# Mutating a helical minibinder against a Shewanella GST-domain protein

The starting design was a helical minibinder of 78 residues, modelled with its first helix lying against a glutathione S-transferase N-terminal domain-containing protein from Shewanella sp.

Target sequence: MMLQLIGVARSPFVWKLRVILVEKGLAYTLVDEYPSATNDAIIKYNPLGKIPVLLTETQQVLCESKFIAQYLTSFTGGINLVPTEMNQVIEAQQVEVVADGICDAMIAIIYEQRRDEKLQCADAVQLQFEKILRGVSFLNTQIDAKSWMVGDHFSIADIASVTAYTWLKSRYEDYAWQAEFTSLDAHASKILVRESMQVTHPFLANS

Starting binder sequence: MKLSKSEKVKELIEEDRKKTKLRRALERAARKAKKTGDLDEVREEIKKLSPYNQRVGEKIVEDFLKTGDEEILDQLPF

A model of the two together, with the target as the first chain:
């Protein structure tokens, strides 16, 4: 049985994993037509009701995008996406944590916007945007004057950073991302030309 | 000239409020179209969006009109 990735294509967590799958040359099926009533179907796999979920070829259920990424990057085929030095492994994990945290903050804003207007808390939205900007600034500093987020090679840190940043830009197109985060924006442009990014890009037609 | 952190957050909040207003207007128009069959208001609201959001908005509203599934509207990306 082939790997099955459950989630919506526009999710940055799903996009991160799809890029890994392509870079590793791993065959998979994306189950992305899941309506909201599918919360029950996700809950049977993830008790917290979150996506992504990976069903392995041995029918093991994996939850949480960073742990699914660890599983996928452990395959010996394709491009190595994990640094070999332990201090660089830890550094790449920290970059991924910040990138995922940006996405979590954006999701919190999205959920606040869906609440009844009279129940919404403006201060909660402000705190999440402050967190997002601190996270993006961290990523911008991390890549400044460097070719890759960590060490001398393309890794999971680059994938996580660029998918999170690109998703954020797609939601707030009028904000001056390039002017404010010049190094990160240039790096994202470099990474986005990769075939793995192009064929999985959720904000372009037919990814 | 770079913005201060306070100014950056304020810009994002302003854009978020504008996008939310557009999304809610399109949602109201879509629900009205589901009841009446009249798409004029949906078309008016879609024209206010970026070219990308027009394409995605049209697709999502069409799927909502076919199914009646309110949760499809939650997939609007703005």
């Amino acid at each position: 049985m082939m790997l099955q990735l459950i989630g919506v294509a526009r999710s940055p967590f799903v996009w991160k994993l799809r890029v890994i799958l392509v870079e590793k040359g791993l065959a998979y099926t994306l189950v992305d037509e899941y309506p909201s009533a599918t919360n029950d179907a996700i809950i049977k796999y993830n008790p917290l009701g979150k996506i992504p979920v990976l069903l392995t070829e041995t029918q093991q259920v994996l939850c949480e995008s960073k742990f699914i990424a660890q599983y996928l990057t452990s395959f010996t085929g394709g491009i190595n996406l994990v640094p070999t030095e332990m201090n660089q492994v830890i550094e790449a994990q920290q970059v991924e944590v910040v990138a995922d945290g940006i996405c979590d903050a954006m999701i919190a804003i999205i959920y606040e916007q869906r609440r009844d207007e009279k129940l919404q808390c403006a201060d909660a939205v402000q705190l999440q945007f402050e967190k997002i900007l601190r996270g993006v600034s961290f990523l911008n500093t991390q890549i400044d004057a460097k070719s890759w987020m960590v060490g001398d090679h393309f890794s999971i840190a680059d994938i996580a950073s660029v998918t999170a940043y690109t998703w954020l830009k797609s939601r707030y197109e009028d904000y001056a991302w390039q002017a404010e985060f010049t190094s990160l924006d240039a790096h994202a442009s470099k990474i986005l030309v990769r075939e793995s990014m192009q064929v999985t890009h959720p904000f372009l037609a037919n990814s | 000239m770079k913005l201060s952190k306070s100014e950056k957050v304020k810009e994002l909040i302003e854009e978020d409020r504008k996008k939310t207003k557009l999304r809610r207007a399109l949602e109201r128009a879509a629900r009205k179209a589901k009841k009446t069959g009249d798409l004029d208001e949906v078309r008016e609201e879609i024209k206010k969006l970026s070219p990308y959001n027009q394409r995605v908005g049209e697709k999502i509203v069409e799927d909502f009109l076919k199914t009646g599934d309110e949760e499809i509207l939650d997939q609007l990306p703005f």

On helix 1, the binder's L12 sat among the target's F129, L133, Y172, Y175 and W177, with its neighbour I13 resting on target Q126 and F129. Polar contacts flanked this hydrophobic patch. Binder K8 formed a salt bridge with target E180, binder E15 hydrogen-bonded to the target backbone from E173 to Y175, and binder D16 hydrogen-bonded to target Q113 and Y172. Farther away, helix 3 touched target F203, while helix 4 reached target R10, S36, A37 and R114.

All structures and effects on binding here are computational predictions, not measurements. Each step was made from, and compared with, the best design so far, called the parent.

## 1. V9→T

The binder mutation V9→T was predicted to leave binding about the same. The valine, on helix 1, had packed against target E130, whereas threonine only brushed target Q126, F129, E130 and L133. Threonine has nearly the shape of valine, and its hydroxyl was probably tolerable in this partly polar setting. The parent was kept.

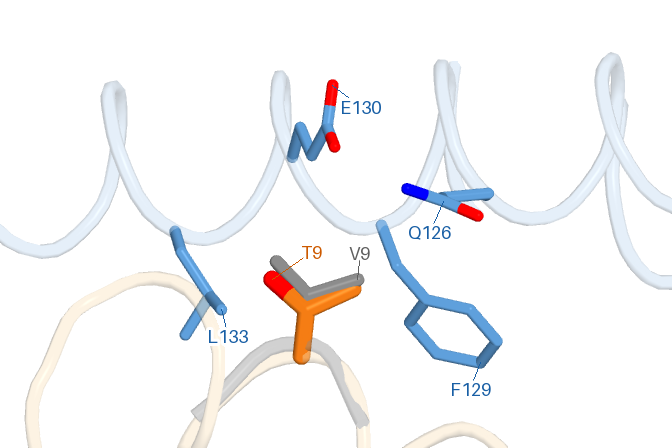
Binder V9→T near target Q126, F129, E130 and L133, with the old side chain in gray, the new one in orange and target residues in blue. Each close-up shows one of several predicted models, with close polar atoms joined by dashes; the text counts only contacts that most of the models share.

## 2. D16→E

With D16→E, the design was expected to bind about as well as the parent. The longer side chain kept the hydrogen bond to target Y172, lost the one to Q113, and added packing on I109 and a salt bridge with R171. Elsewhere, binder K5 and V9 gained packing while D74 lost some. The gains may have been offset by these losses and by the cost of ordering a more flexible side chain. D16 stayed.

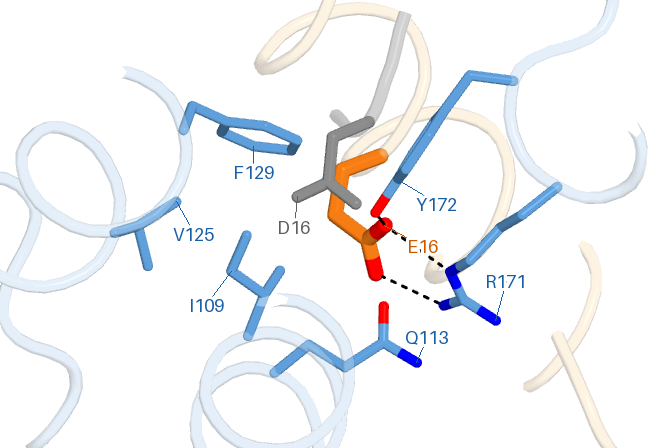
Binder D16→E among target I109, Q113, F129, R171 and Y172.

## 3. K8→R

Changing K8→R on helix 1 made no appreciable difference to predicted binding. Like lysine, arginine lay against target Y175 and E180 and formed a salt bridge with the latter. Either long, positive side chain seemed able to do this job, and the parent retained lysine.

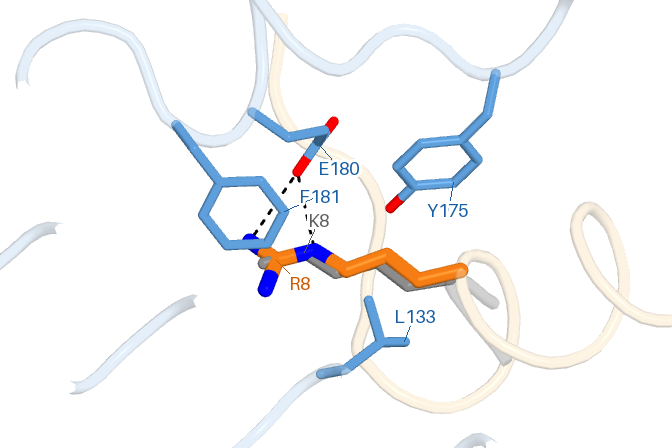
Binder K8→R beside target L133, Y175, E180 and F181.

## 4. L12→E, I13→T, R23→F and R24→H

The helix 1 mutations L12→E, I13→T, R23→F and R24→H were together predicted to diminish binding greatly. The variant could not be placed reliably on the target, so only the old contacts offer clues.

In the parent, L12 and I13 covered the hydrophobic patch, R23 grazed target Q113, and R24 hydrogen-bonded to that residue's backbone. Burying a glutamate among aromatic and aliphatic side chains is costly because its charge must shed water. That makes L12→E a plausible cause, though its effect was not isolated. None of the mutations was kept.

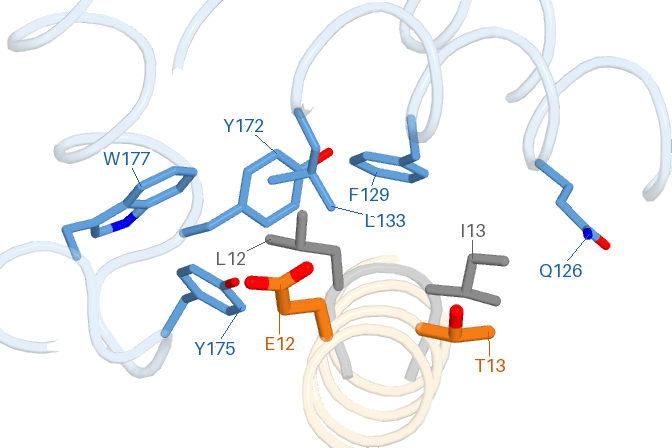
Binder L12→E and I13→T, laid onto the parent's pose, with target Q126, F129, L133, Y172, Y175 and W177.

## 5. D74→K

The charge reversal D74→K on helix 4 left predicted binding essentially unchanged. The hydrogen bond to target R114 survived, as it came from the binder's backbone. Packing on R114 was lost, along with a hydrogen bond from binder E71 to target S36. The side chain at position 74 apparently mattered little, and the parent stood.

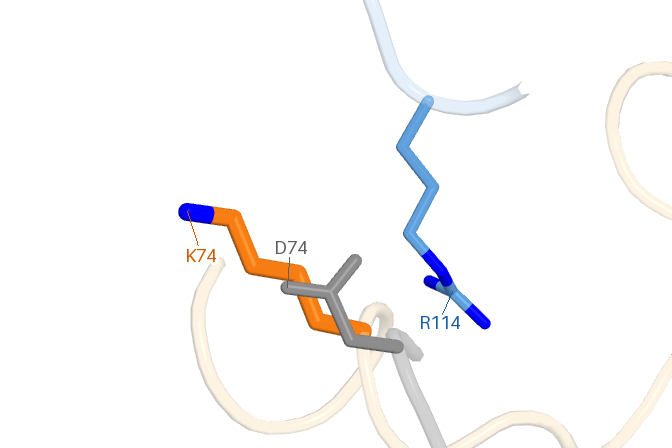
Binder D74→K next to target R114.

## 6. K2→F

A design carrying K2→F was expected to be neither a stronger nor a weaker binder. The lysine, in the N-terminal loop, had only skimmed target A179 and E180. Phenylalanine found no lasting contact, although binder V9 gained packing on target F129. An aromatic ring presumably offers little without a surface to settle against. The mutation was set aside.

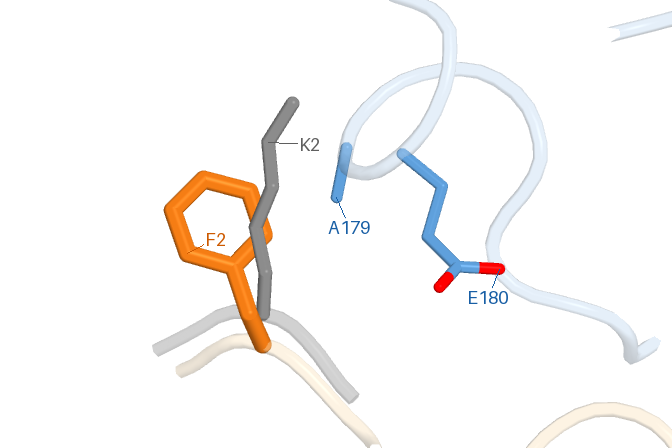
Binder K2→F with target A179 and E180.

## 7. K8→R, L12→A, E15→D and D16→I

Combining K8→R, L12→A, E15→D and D16→I gave what was expected to be a much weaker binder, and no trustworthy bound arrangement emerged.

K8→R alone had been neutral, which points toward the other three. Alanine would leave much of the leucine's space empty, aspartate might fall short of the target backbone that E15 reached, and an isoleucine side chain cannot hydrogen-bond to target Q113 or Y172. Any of these could have contributed. The parent was retained.

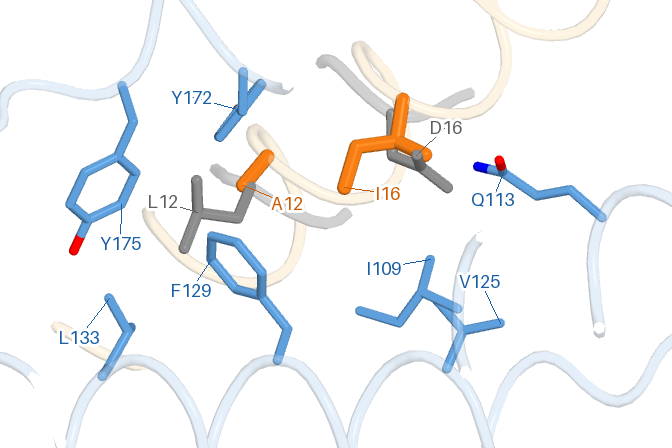
Binder D16→I and L12→A with target I109, Q113, F129, L133, Y172 and Y175.

## 8. D16→H

The single mutation D16→H was predicted to boost binding. Histidine kept the hydrogen bond to target Y172 and the packing on Q113, F129 and Y172. It gave up the hydrogen bond to Q113 and reached I109. Farther along helix 1, binder K19 gained a salt bridge with target E173, and binder T20 and R23 settled against target Q113.

Glutamate had also reached I109 in step 2 without benefit, so reach alone seems insufficient. A largely neutral ring that can both pack and hydrogen-bond may suit this partly aromatic site better than a carboxylate. This design became the parent.

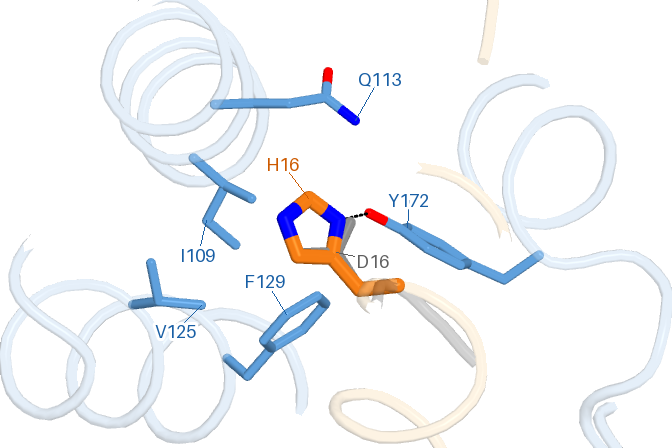
Binder D16→H among target I109, Q113, V125, F129 and Y172.

## 9. H16→N, R23→A, R55→Q and D74→N

Together, H16→N, R23→A, R55→Q and D74→N were predicted to diminish binding. N16 still hydrogen-bonded to target Y172 but no longer packed against I109 or Q113. Binder positions 23 and 55 lost their respective contacts with target Q113 and A205, while N74 behaved like the aspartate it replaced.

Other contacts shifted both ways, including the loss of binder K19's hydrogen bond to the backbone of target R171. Thinner packing around target Q113 is a reasonable explanation, but no single mutation can be blamed. All four were dropped.

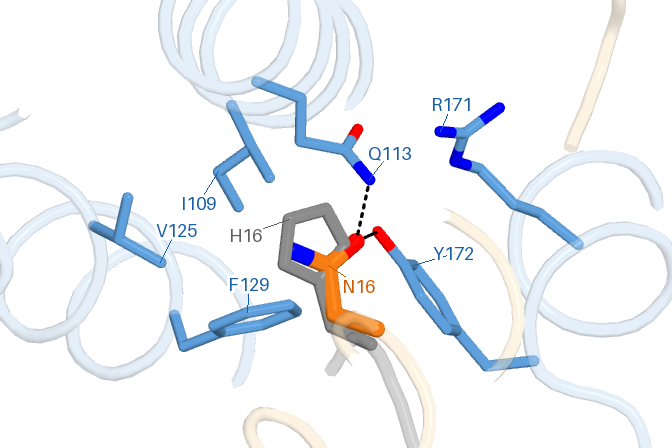
Binder H16→N with target I109, Q113, F129, R171 and Y172.

## 10. E11→K

Predicted binding held steady with E11→K on helix 1. Both residues lay against target Y175, suggesting that this contact relied on the side chain's hydrocarbon stretch more than on its charge. The parent did not change.

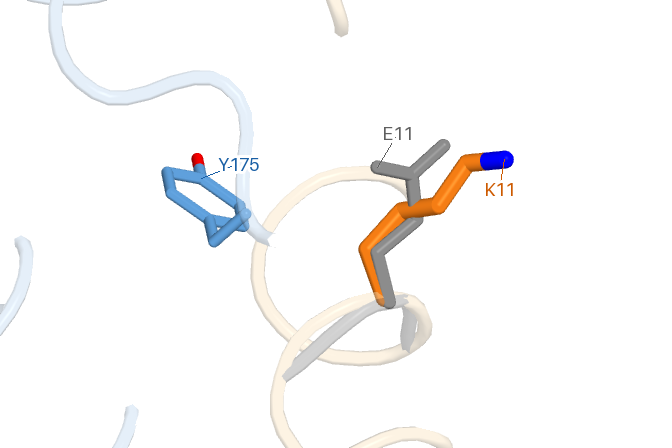
Binder E11→K beside target Y175.

## 11. K2→R, L12→I, R23→Q and F78→I

The variant with K2→R, L12→I, R23→Q and F78→I was expected to be a far weaker binder. I12 touched the same target residues as leucine had, Q23 hydrogen-bonded to target Q113 in place of packing on it, and positions 2 and 78 remained marginal. Binder L3 lost its contact with target E180, and binder K19 its bond to the backbone of target R171.

These modest changes do not explain so large a drop. Isoleucine branches close to the backbone and may fit the helix or the patch less well, but it was not tested alone. The parent was kept.

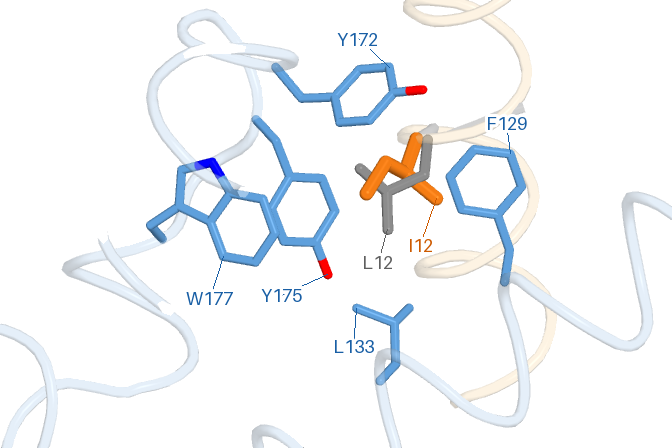
Binder L12→I among target F129, L133, Y172, Y175 and W177.

## 12. R55→K

On helix 3, R55→K was predicted to have little effect on binding. Lysine still packed against target A205 and added hydrogen bonds to the backbone of A205 and S207, while binder Y52 gained contacts with target P202 and A205. These residues lie in the target's C-terminal tail, where exposed hydrogen bonds may be worth little more than bonds to water. R55 remained.

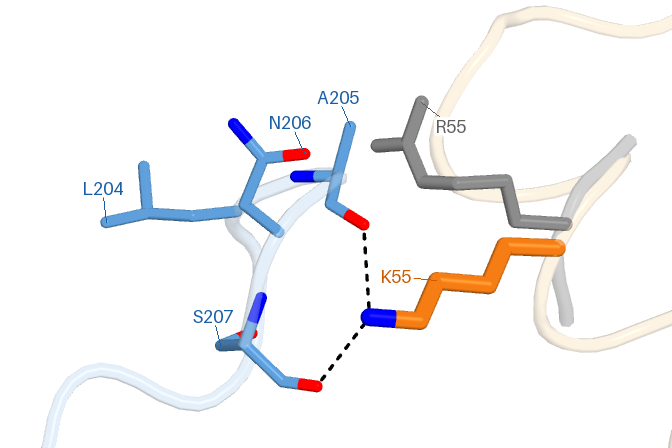
Binder R55→K alongside target L204, A205, N206 and S207.

## 13. R55→M

With R55→M, expected binding was on a par with the parent's. Methionine preserved the packing on target A205, and the backbone of binder D74 gained a hydrogen bond to target Y34. Since arginine, lysine and methionine fared alike, a positive charge seemed unnecessary at this position. The mutation was not carried forward.

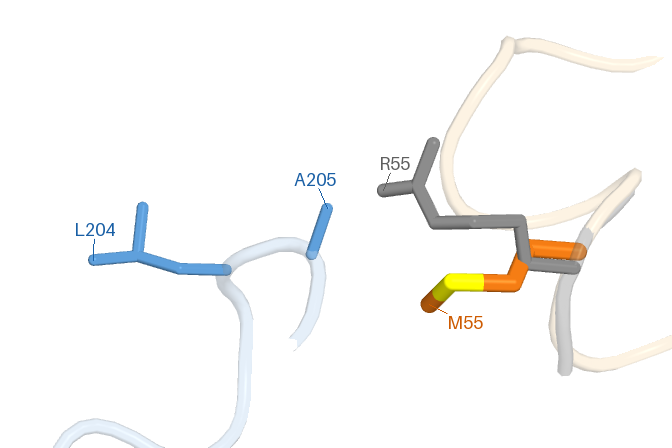
Binder R55→M beside target L204 and A205.

## 14. V9→T, E11→K, S50→N and V56→E

The combination of V9→T, E11→K, S50→N and V56→E was expected to make a stronger binder. In the loop before helix 3, S50 had scarcely reached target E173, whereas the longer asparagine hydrogen-bonded to it. Binder R55 also gained a hydrogen bond to target S207. T9 made lighter contacts than valine, K11 stayed on target Y175, and E56 only grazed target R10, as V56 had.

V9→T and E11→K had each been neutral alone. The pairing of N50's amide with a target carboxylate is therefore an attractive explanation, although V56→E or a joint effect cannot be excluded. All four mutations passed into the new parent.

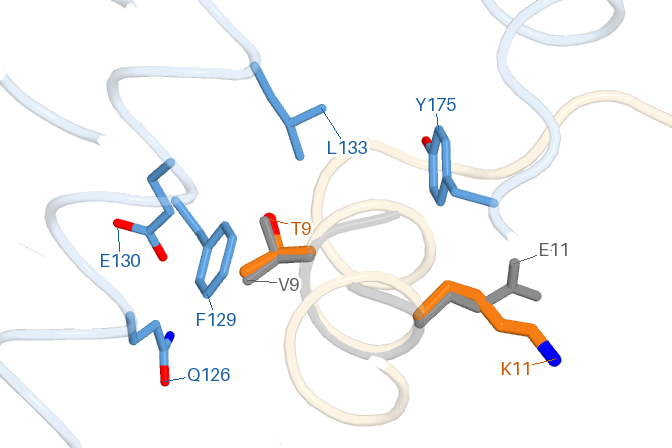
Binder V9→T and E11→K with target Q126, F129, E130, L133 and Y175.

## 15. T9→R, E15→N, P51→Y and E71→S

Introducing T9→R, E15→N, P51→Y and E71→S was predicted to diminish binding. R9 gained packing on target Q126 and E130 and a salt bridge with E130. However, N15 kept only its packing on target Y172, losing the hydrogen bonds to the backbone of E173, D174 and Y175. S71 lost the bond to target T38, and Y51 found no stable partner.

A glutamate can accept hydrogen bonds from several backbone NH groups at once. Losing that grip may have outweighed both the new salt bridge and any relief from repulsion by target E173 and D174, though the other mutations could share responsibility. The parent stood.

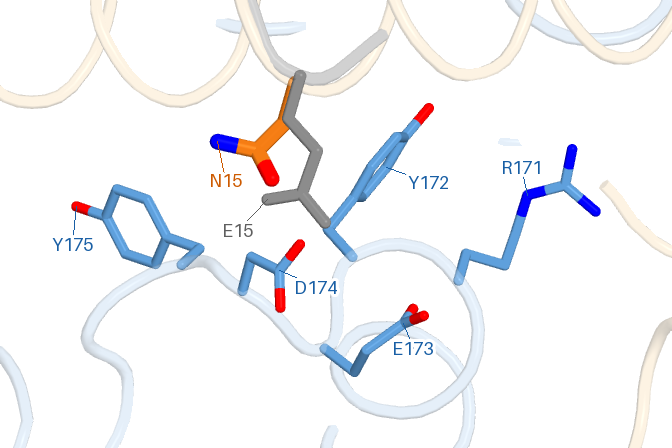
Binder E15→N beside the target loop from R171 to Y175.

## 16. N50→Y

On its own, N50→Y was predicted to diminish binding sharply. Tyrosine lost the hydrogen bond to target E173 and made no consistent contact, and the binder shifted on the target. Binder Y52, N53 and I60 now packed against target E173, F203 and R10, respectively. Meanwhile, binder K19 lost its bond to the backbone of target R171, and binder T20 and R23 no longer packed against target Q113.

Serine had been tolerated here without the E173 bond, so that loss is unlikely to be the whole explanation. The bulky ring probably did not fit the original arrangement. N50 was kept.

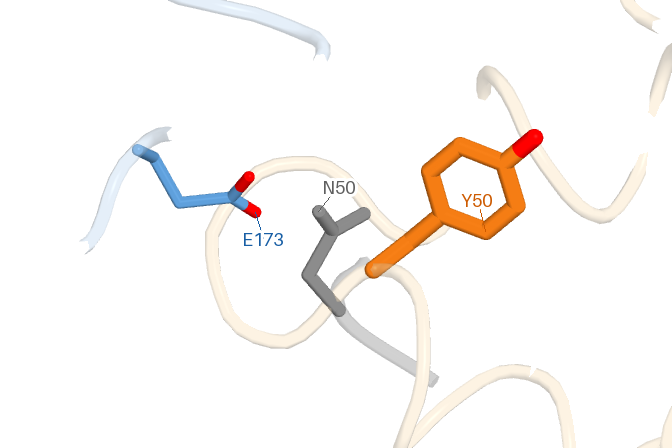
Binder N50→Y with target E173.

## The final design and what the target wants

The best design came from step 14 and carried V9→T, E11→K, D16→H, S50→N and V56→E. It was expected to be a far stronger binder than the starting design, and its interface was modelled with confidence.

Final binder sequence: MKLSKSEKTKKLIEEHRKKTKLRRALERAARKAKKTGDLDEVREEIKKLNPYNQREGEKIVEDFLKTGDEEILDQLPF

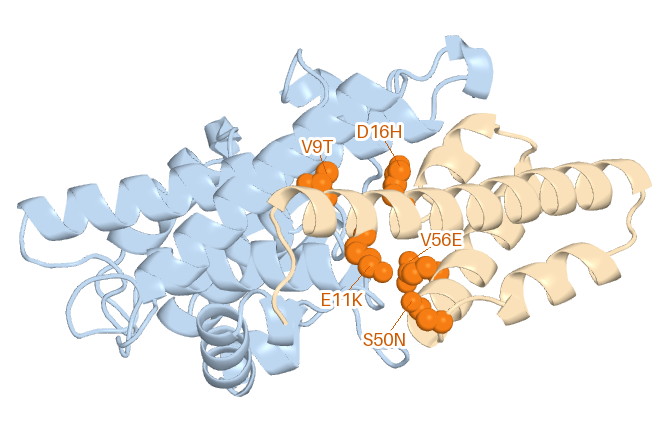
The final complex, with the target in pale blue, the binder in pale orange and side chains that differ from the start as orange spheres.

The predictions favor a helix that sets leucine at binder position 12 against target F129, L133, Y172, Y175 and W177, supported by isoleucine at 13. Beside it, they favor glutamate at 15 to hold the target backbone from E173 to Y175. These preferences rest on contacts and on combined mutations. The clearest single gain came from histidine at 16, which packed against target I109, Q113 and F129 while hydrogen-bonding to Y172. At position 50, the predictions favor a small polar residue, with asparagine able to reach target E173.

Binder positions 2, 8, 9, 11, 55 and 74 tolerated the single mutations tried, and extra contacts there did not by themselves improve predicted binding. The predictions argue against a bulky ring at position 50 and, less directly, against replacing L12, shortening E15 or stripping away the packing around target Q113.